Mutations in a minibinder against a DUF1398 domain-containing protein

The target is a DUF1398 domain-containing protein: MQSDTDWQAVLHECTDGSDQERLSFPQVVGKLMAAGVERYRADLLRHEKTYYMPDGRSHVVSNAMIAATPAMEFSAAGVDSAVRDIQAGRIAYREFCRRVMAAGCVDYIVSLSGRRAVYFGRSGESHVEMFPGAR

The starting binder is: SEEAFEAAIERIIEEVVDIVTKIYGVEEKREELKEIAREEAKKYTIGQEWYFALELAIILNEVFN

The two are predicted to dock like this:
Amino acid sequence: MQSDTDWQAVLHECTDGSDQERLSFPQVVGKLMAAGVERYRADLLRHEKTYYMPDGRSHVVSNAMIAATPAMEFSAAGVDSAVRDIQAGRIAYREFCRRVMAAGCVDYIVSLSGRRAVYFGRSGESHVEMFPGAR
Amino acid sequence: SEEAFEAAIERIIEEVVDIVTKIYGVEEKREELKEIAREEAKKYTIGQEWYFALELAIILNEVFN
Repeated sequence: MQSDTDWQAVLHECTDGSDQERLSFPQVVGKLMAAGVERYRADLLRHEKTYYMPDGRSHVVSNAMIAATPAMEFSAAGVDSAVRDIQAGRIAYREFCRRVMAAGCVDYIVSLSGRRAVYFGRSGESHVEMFPGAR
Repeated sequence: SEEAFEAAIERIIEEVVDIVTKIYGVEEKREELKEIAREEAKKYTIGQEWYFALELAIILNEVFN
């Protein structure tokens, strides 16, 4: 494991890189795995990401505010559409965040060990995006 | 196009291998990692470039974990 200073620096770079649209999601995953991160949560209302290590340590990084209010109803189809668009390069991360909030998403998790992202609505609704190779 | 797909695959390989070699401090393994990446790339076709990039980031990290 890298030292605490090294892994926290990676978390800040991944958060900043995503906010500034310098790093794609695959690039972020590569960096987070190398730092030993098992999962993270992106809170779209608090504008922060919480990164978790397997040993229980965690670290919170504030990220850029998205000026949007999540829709009252959760639309899994709307979330999936935003996912397909960012994967195809039709939108970048900040617009992706606005699109999933417009679909009712309030936060999401990324599990590197589980090879998935899960998007959550206000009432506990969810949409699971399985990564390639999830078995 | 086929040419655009192959160019994208090579760009992804360079980018991901560069990230992994720098993070783990293993520049001497660059060609070995590229070989792994090129073999993995054979499983993908036009339109799957993003999926290849994500899987490559994962499997190259797994070499060192």

All structures and binding effects described here are computed predictions, not measurements.

1. What does A8E, in the binder's first helix, do to the starting design? Predicted binding is unchanged. Neither alanine nor glutamate makes lasting contact with the target from this position, so the added charge seems to have nothing to act on. The starting design remains the current lead, on which each variant is built and against which it is judged.

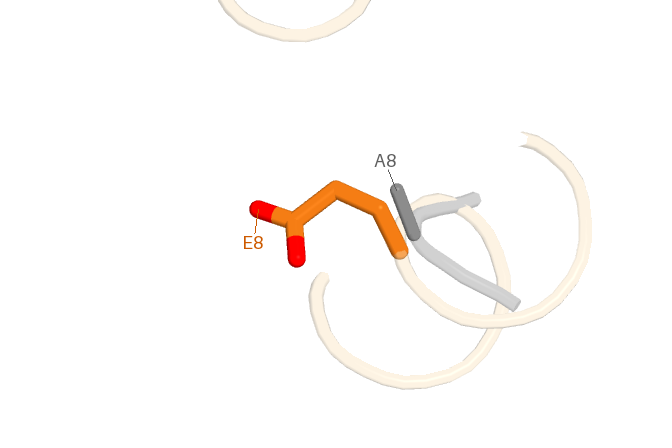
Binder mutation A8E, with the old side chain gray and the new one orange; target residues, blue in these close-ups, are too distant to appear here. In every panel, a dashed line is a polar contact in that particular model; only those that persist from model to model count as bonds in the text.

2. How does the binder fare with W50S in helix 3? Predicted affinity falls. In the current lead, the tryptophan rests against target F25, P26 and Q87, whereas the serine variant cannot be placed on the target with confidence. A small hydroxyl side chain probably cannot cover the surface that the broad ring does, and W50 stays.

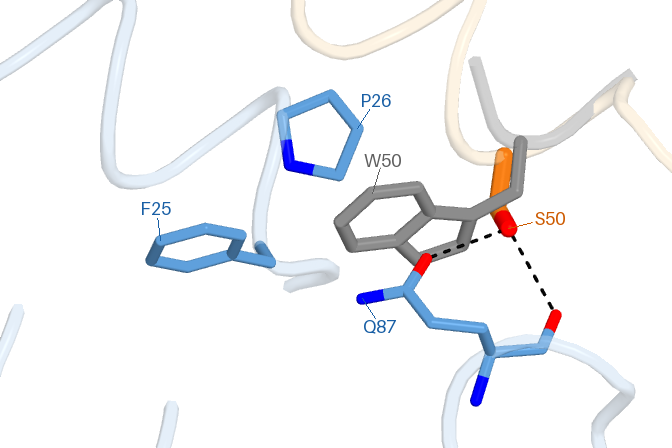
Binder mutation W50S, with target F25, P26 and Q87.

3. What follows when E28A removes a charge from binder helix 2? Predicted affinity holds about level, and the mutation is not kept. Position 28 has no steady partner on the target before or after. Elsewhere, binder Y51 loses its hydrogen bond to target R84 at no apparent cost.

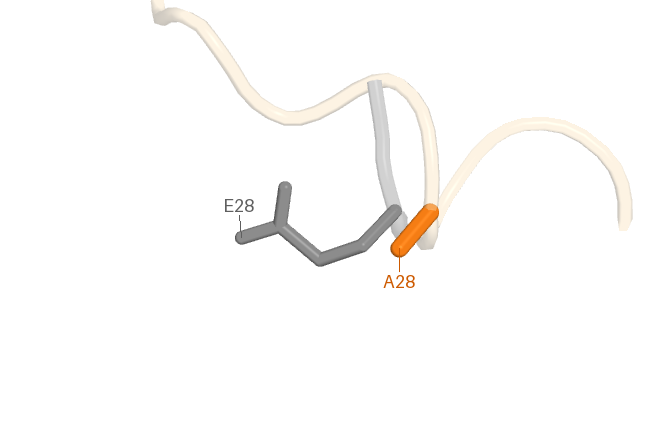
Binder mutation E28A, with no target residue near enough to show.

4. What is the effect of L54P in binder helix 3? Predicted binding is reduced, so leucine stays. It sits among the nonpolar target residues F25, P26, V29, F131 and P132, and with proline no reliable arrangement of the complex emerges. Proline has less reach and lacks the backbone NH that a helix uses for hydrogen bonding, so it may both vacate this patch and distort the helix.

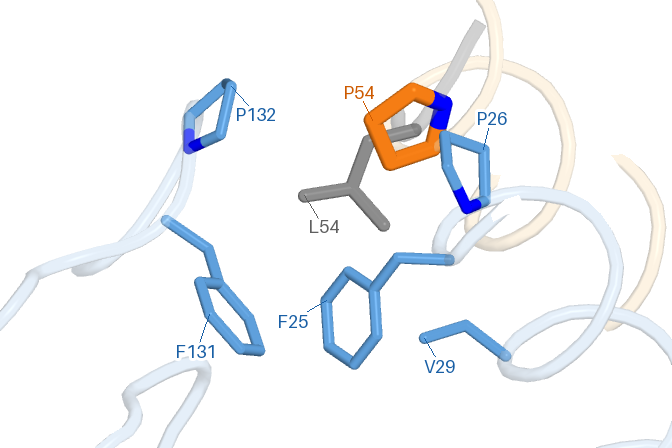
The L54P variant overlaid on the current lead's pose, with target F25, P26, V29, F131 and P132.

5. Does I23T in binder helix 1 make a difference? Predicted binding is essentially the same. Isoleucine touches target K31 and A34, while the smaller threonine reaches only A34, and binder N61 loses its own packing against A34. These losses appear tolerable, but they bring no benefit and the current lead keeps I23.

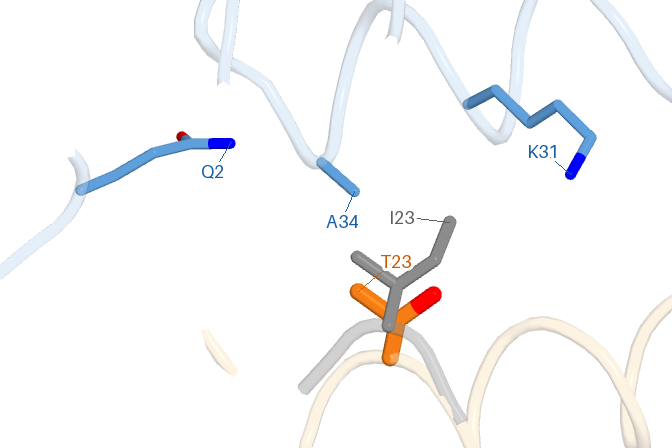
Binder mutation I23T, with target Q2, K31 and A34.

6. How does L54M compare with the current lead? Predicted affinity is similar, and leucine is retained. The binder shifts on the target: methionine still meets V29 but trades leucine's other partners for M33 and R115. Binder E15 gains a hydrogen bond to target Q27 and lies against Q27 and K31, while binder I19 and I23 lose their contacts. A flexible nonpolar side chain seems to allow a different fit of comparable quality.

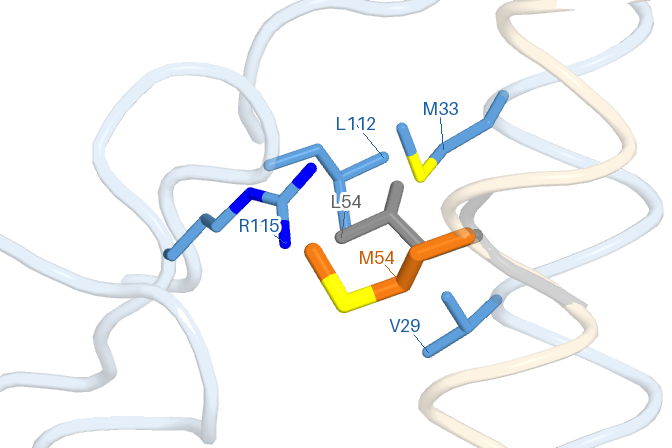
L54M, with the old binder overlaid on the new pose beside target V29, M33, L112 and R115.

7. What happens with E15I in binder helix 1? Predicted affinity is lower, and the variant is set aside. The glutamate only grazes target Q27, yet with isoleucine the binder's placement becomes uncertain. So faint a contact does not explain the result.

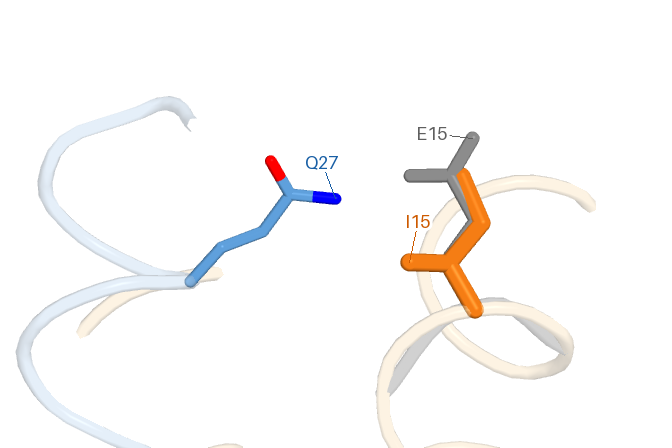
Binder mutation E15I, with target Q27.

8. What do L54F and E62R do together in binder helix 3? They leave predicted binding unchanged, and neither is carried forward. Phenylalanine keeps target V29 and F131, gives up F25, P26 and P132, and adds L112 and R115. The charge reversal at 62 ends a salt bridge to target R115. Binder W50 gains target F131, while binder I19 and Y24 lose their packing and Y51 loses its hydrogen bond to target Q87. Gains and losses may cancel, but the two mutations cannot be judged separately.

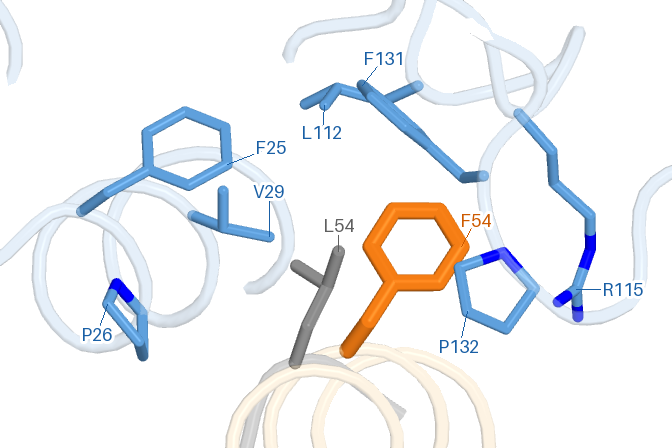
Binder mutation L54F, with target F25, P26, V29, L112, R115, F131 and P132.

9. What if L54N puts an amide at binder position 54? Predicted affinity falls, and the current lead stands. Leucine's contacts around target F25, V29 and F131 give way to a complex with no dependable geometry. Asparagine is close to leucine in size, which suggests that its polarity is what suits this nonpolar patch poorly.

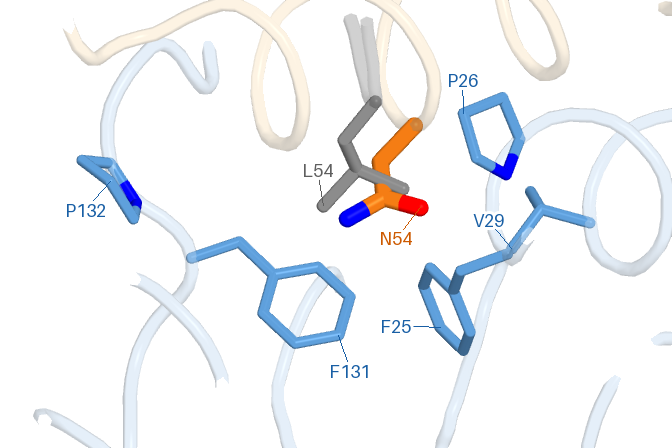
Binder mutation L54N, with target F25, P26, V29, F131 and P132.

10. How does the same position respond to L54K? Predicted binding is reduced, so L54 remains. The lysine variant has no well-defined position on the target. Lysine is long and flexible like methionine, but it ends in a charge that is probably costly to bury among leucine's nonpolar partners.

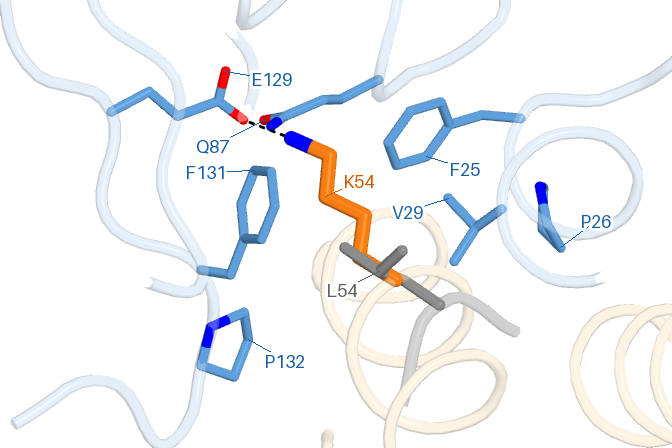
Binder mutation L54K, with target F25, P26, V29, Q87, E129, F131 and P132.

11. What comes of A57L in binder helix 3? This variant has lower predicted affinity and is dropped. Alanine just brushes target P26 and G30, and with leucine the complex cannot be modelled reliably. The helix may pass too close to the target here to accommodate a larger side chain.

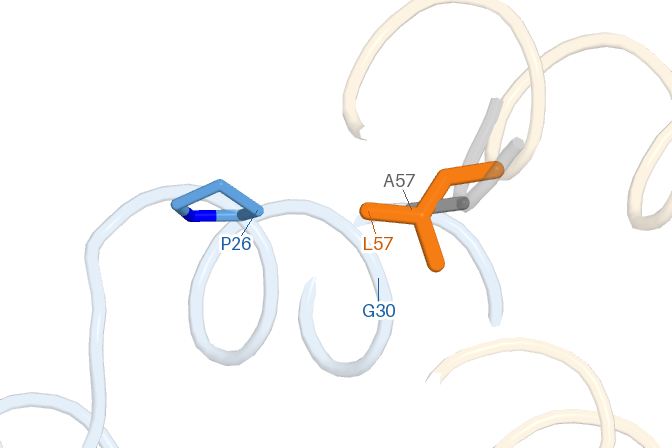
Binder mutation A57L, with target P26 and G30.

12. What does Y51D in binder helix 3 do? Predicted affinity rises sharply, and this variant becomes the current lead. Tyrosine forms hydrogen bonds to target R84 and Q87 and lies against Q87 and P132, whereas aspartate keeps only the P132 contact. Binder W50 now reaches target P132 and binder I58 reaches target F131, although binder E55 loses its salt bridge to target R115. The shorter side chain may let the helix settle against the target's F131 and P132 loop. Its charge may also suit nearby target R84 and R135, though no salt bridge to either is seen.

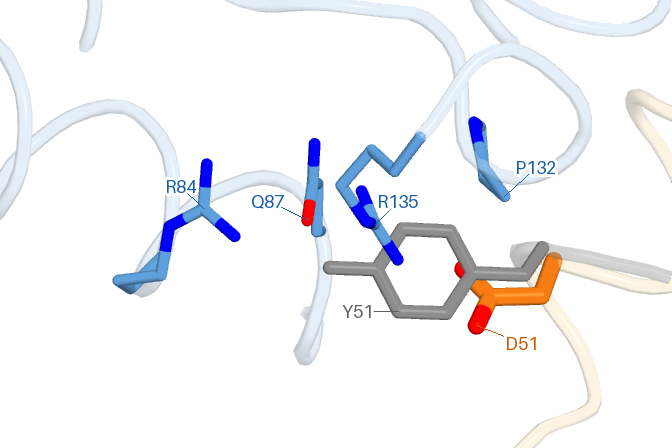
Binder mutation Y51D, with target R84, Q87, P132 and R135.

13. With D51 in place, what is the result of combining I19S and W50N? Predicted binding is reduced, and both mutations are discarded. Serine loses the contacts that I19 makes with target Q27 and K31. Asparagine touches target Q87 and hydrogen bonds to its backbone, but gives up tryptophan's contacts with F25, P26 and P132. Binder D51 gains a hydrogen bond to target Q87, while binder I23 leaves target K31 and binder N61 loses its bonds to the target backbone. The new polar contacts seem not to repay these losses, though neither mutation can be blamed alone.

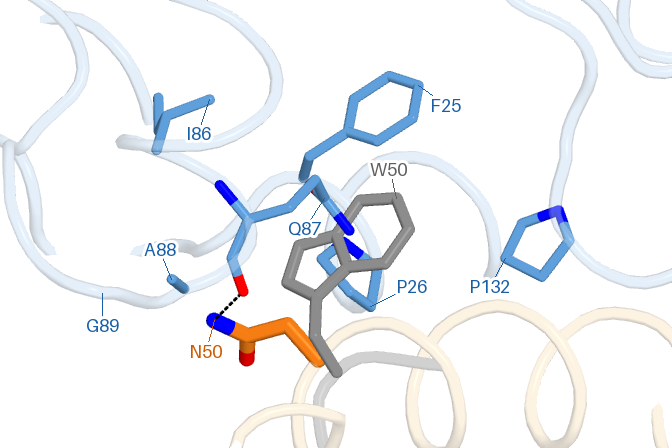
Binder mutation W50N, with target F25, P26, I86, Q87, A88, G89 and P132.

14. How does V16Q in binder helix 1 turn out? Predicted binding is greatly improved, and Q16 joins D51 in the current lead. Valine makes no persistent contact with the target, but glutamine forms a hydrogen bond to the backbone of target P26. Binder I19 also gains contact with target G30. Glutamine appears to have the length to span the gap, and its amide can donate a hydrogen bond to the proline's carbonyl oxygen.

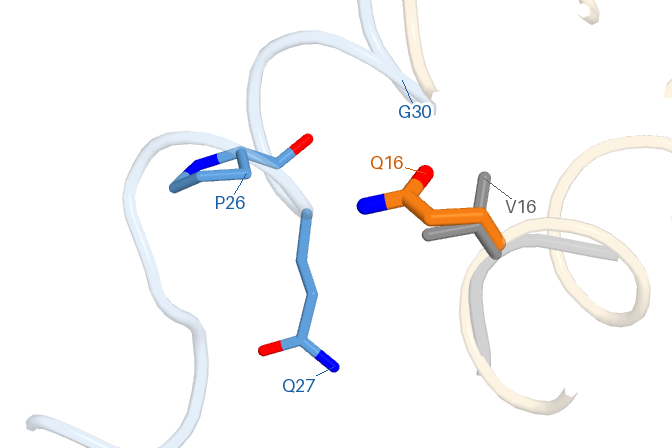
Binder mutation V16Q, with target P26, Q27 and G30.

15. Does exchanging one aromatic ring for another with W50Y matter? Predicted affinity hardly moves, and the current lead keeps tryptophan. Tyrosine holds on to target P26 and Q87 but no longer reaches F25 or P132. Set beside the serine result, this suggests that an aromatic ring over P26 and Q87 supplies most of what the position needs.

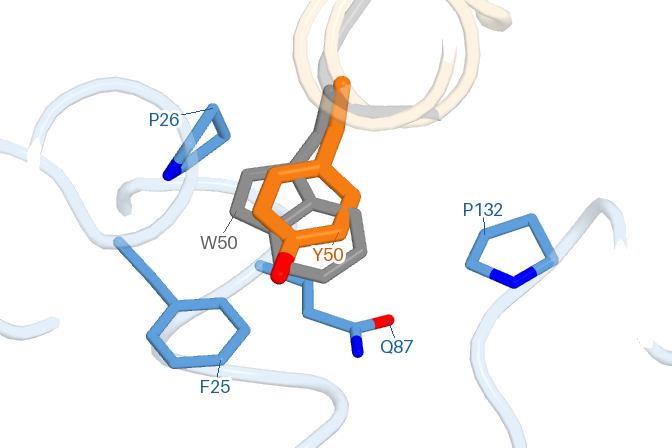
Binder mutation W50Y, with target F25, P26, Q87 and P132.

16. What does I19W in binder helix 1 bring about? Predicted affinity falls, so I19 is retained. Like isoleucine, tryptophan touches target G30 and K31, but it swaps Q27 for A34. Binder Q16 loses its hydrogen bond to target P26, and binder I23 loses contact with target K31. The bulky ring probably makes room for itself at its neighbours' expense.

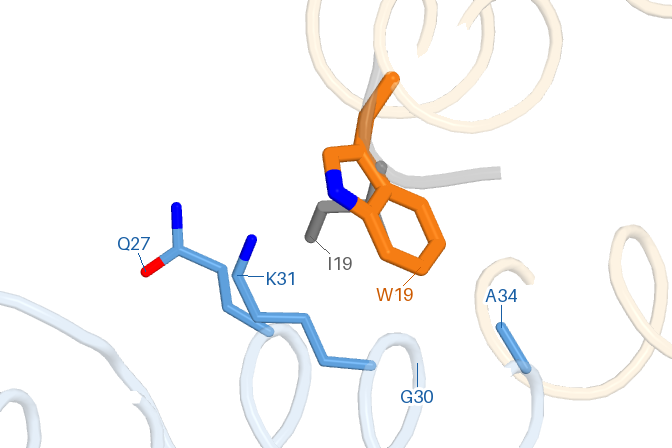
Binder mutation I19W, with target Q27, G30, K31 and A34.

17. How does the binder fare with Y24R in helix 1 and F64L in helix 3? Predicted affinity is higher, and both mutations enter the current lead. Arginine lies against target A34 as tyrosine does, and position 64 has no steady target contact with either side chain. The gains appear elsewhere, with binder I23 meeting target V10 and binder A57 meeting target V29. A subtle change in how the helices sit may be responsible, but the credit cannot be assigned to either mutation.

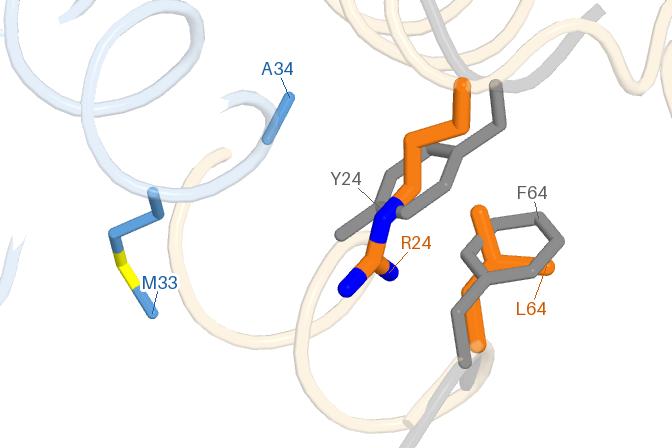
Binder mutations Y24R and F64L, with target M33 and A34.

18. What happens when I23W in helix 1 is paired with A53I in helix 3? Predicted binding is greatly reduced, and the current lead stands. There, binder I23 fits against target V10, K31 and A34, and binder A53 against target P26. With both enlarged, no trustworthy placement of the binder is found. Crowding is a plausible cause, though it could arise at either site or at both.

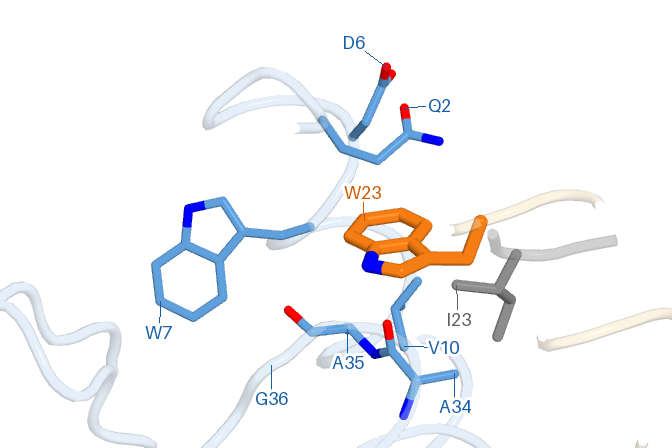
Binder mutation I23W, with target Q2, D6, W7, V10, A34, A35 and G36.

19. What is the combined effect of Q16D and A57Q? Predicted affinity is lower, and neither is kept. Aspartate hydrogen bonds to target Q27 in place of the P26 backbone. Glutamine at 57 touches target P26 and G30 instead of V29. Binder L54 gains target P132, while binder I19 loses target G30. A charged aspartate cannot donate to a backbone carbonyl, and glutamine may crowd position 57 as leucine seems to, but their shares in the result are unresolved.

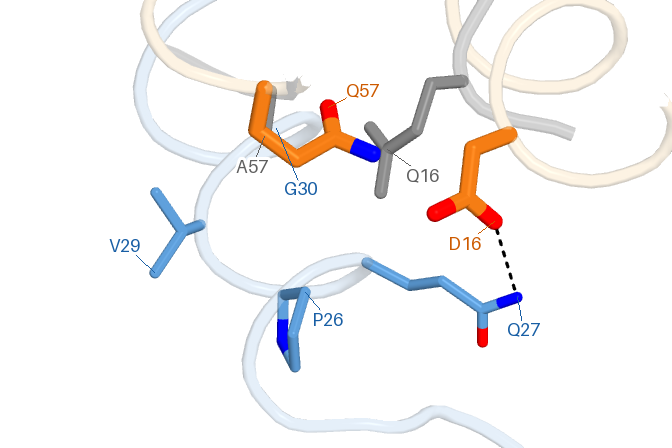
Binder mutations A57Q and Q16D, with target P26, Q27, V29 and G30.

The best design overall is variant 17, which carries V16Q, Y24R, Y51D and F64L and has far higher predicted affinity than the starting binder: SEEAFEAAIERIIEEQVDIVTKIRGVEEKREELKEIAREEAKKYTIGQEWDFALELAIILNEVLN

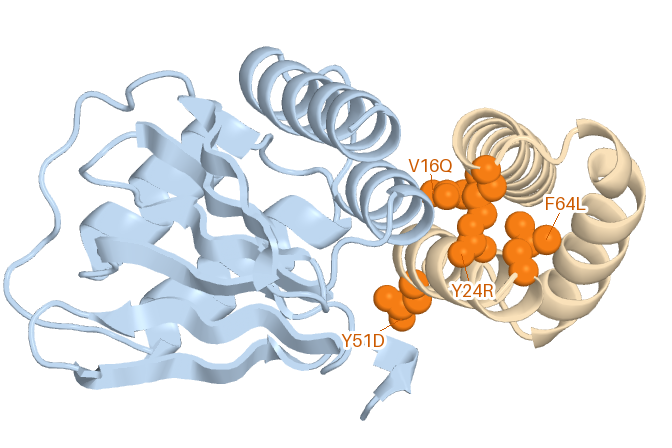
The whole final complex, with the target pale blue, the binder pale orange and the side chains that differ from the start shown as orange spheres.

Against this target, the predictions favor a binder whose third helix covers the nonpolar surface formed by target F25, P26, V29, M33, F131 and P132, mainly through binder positions 50, 54 and 58. Position 50 does well with an aromatic ring, either tryptophan or tyrosine. Position 54 calls for a nonpolar side chain that suits a helix: leucine and methionine are comparable, as is phenylalanine when paired with E62R. At 51, aspartate is strongly preferred to tyrosine, even though it gives up tyrosine's hydrogen bonds. Binder I58 and N61, the latter bonded to the backbone of target G30 and A34, are part of the modelled interface but are never varied. Binder E62 forms a salt bridge to target R115 that may be dispensable.

On helix 1, the predictions favor glutamine at 16, where it reaches the backbone of target P26, and medium-sized side chains such as isoleucine at 19 and 23, along the target helix that bears Q27, G30, K31 and A34. Binder R24 and L64 are supported only as a pair. The predictions weigh against proline, asparagine or lysine at 54, small polar residues at 50, isoleucine at 15, added bulk at 19 or 57, and enlarging 23 and 53 together.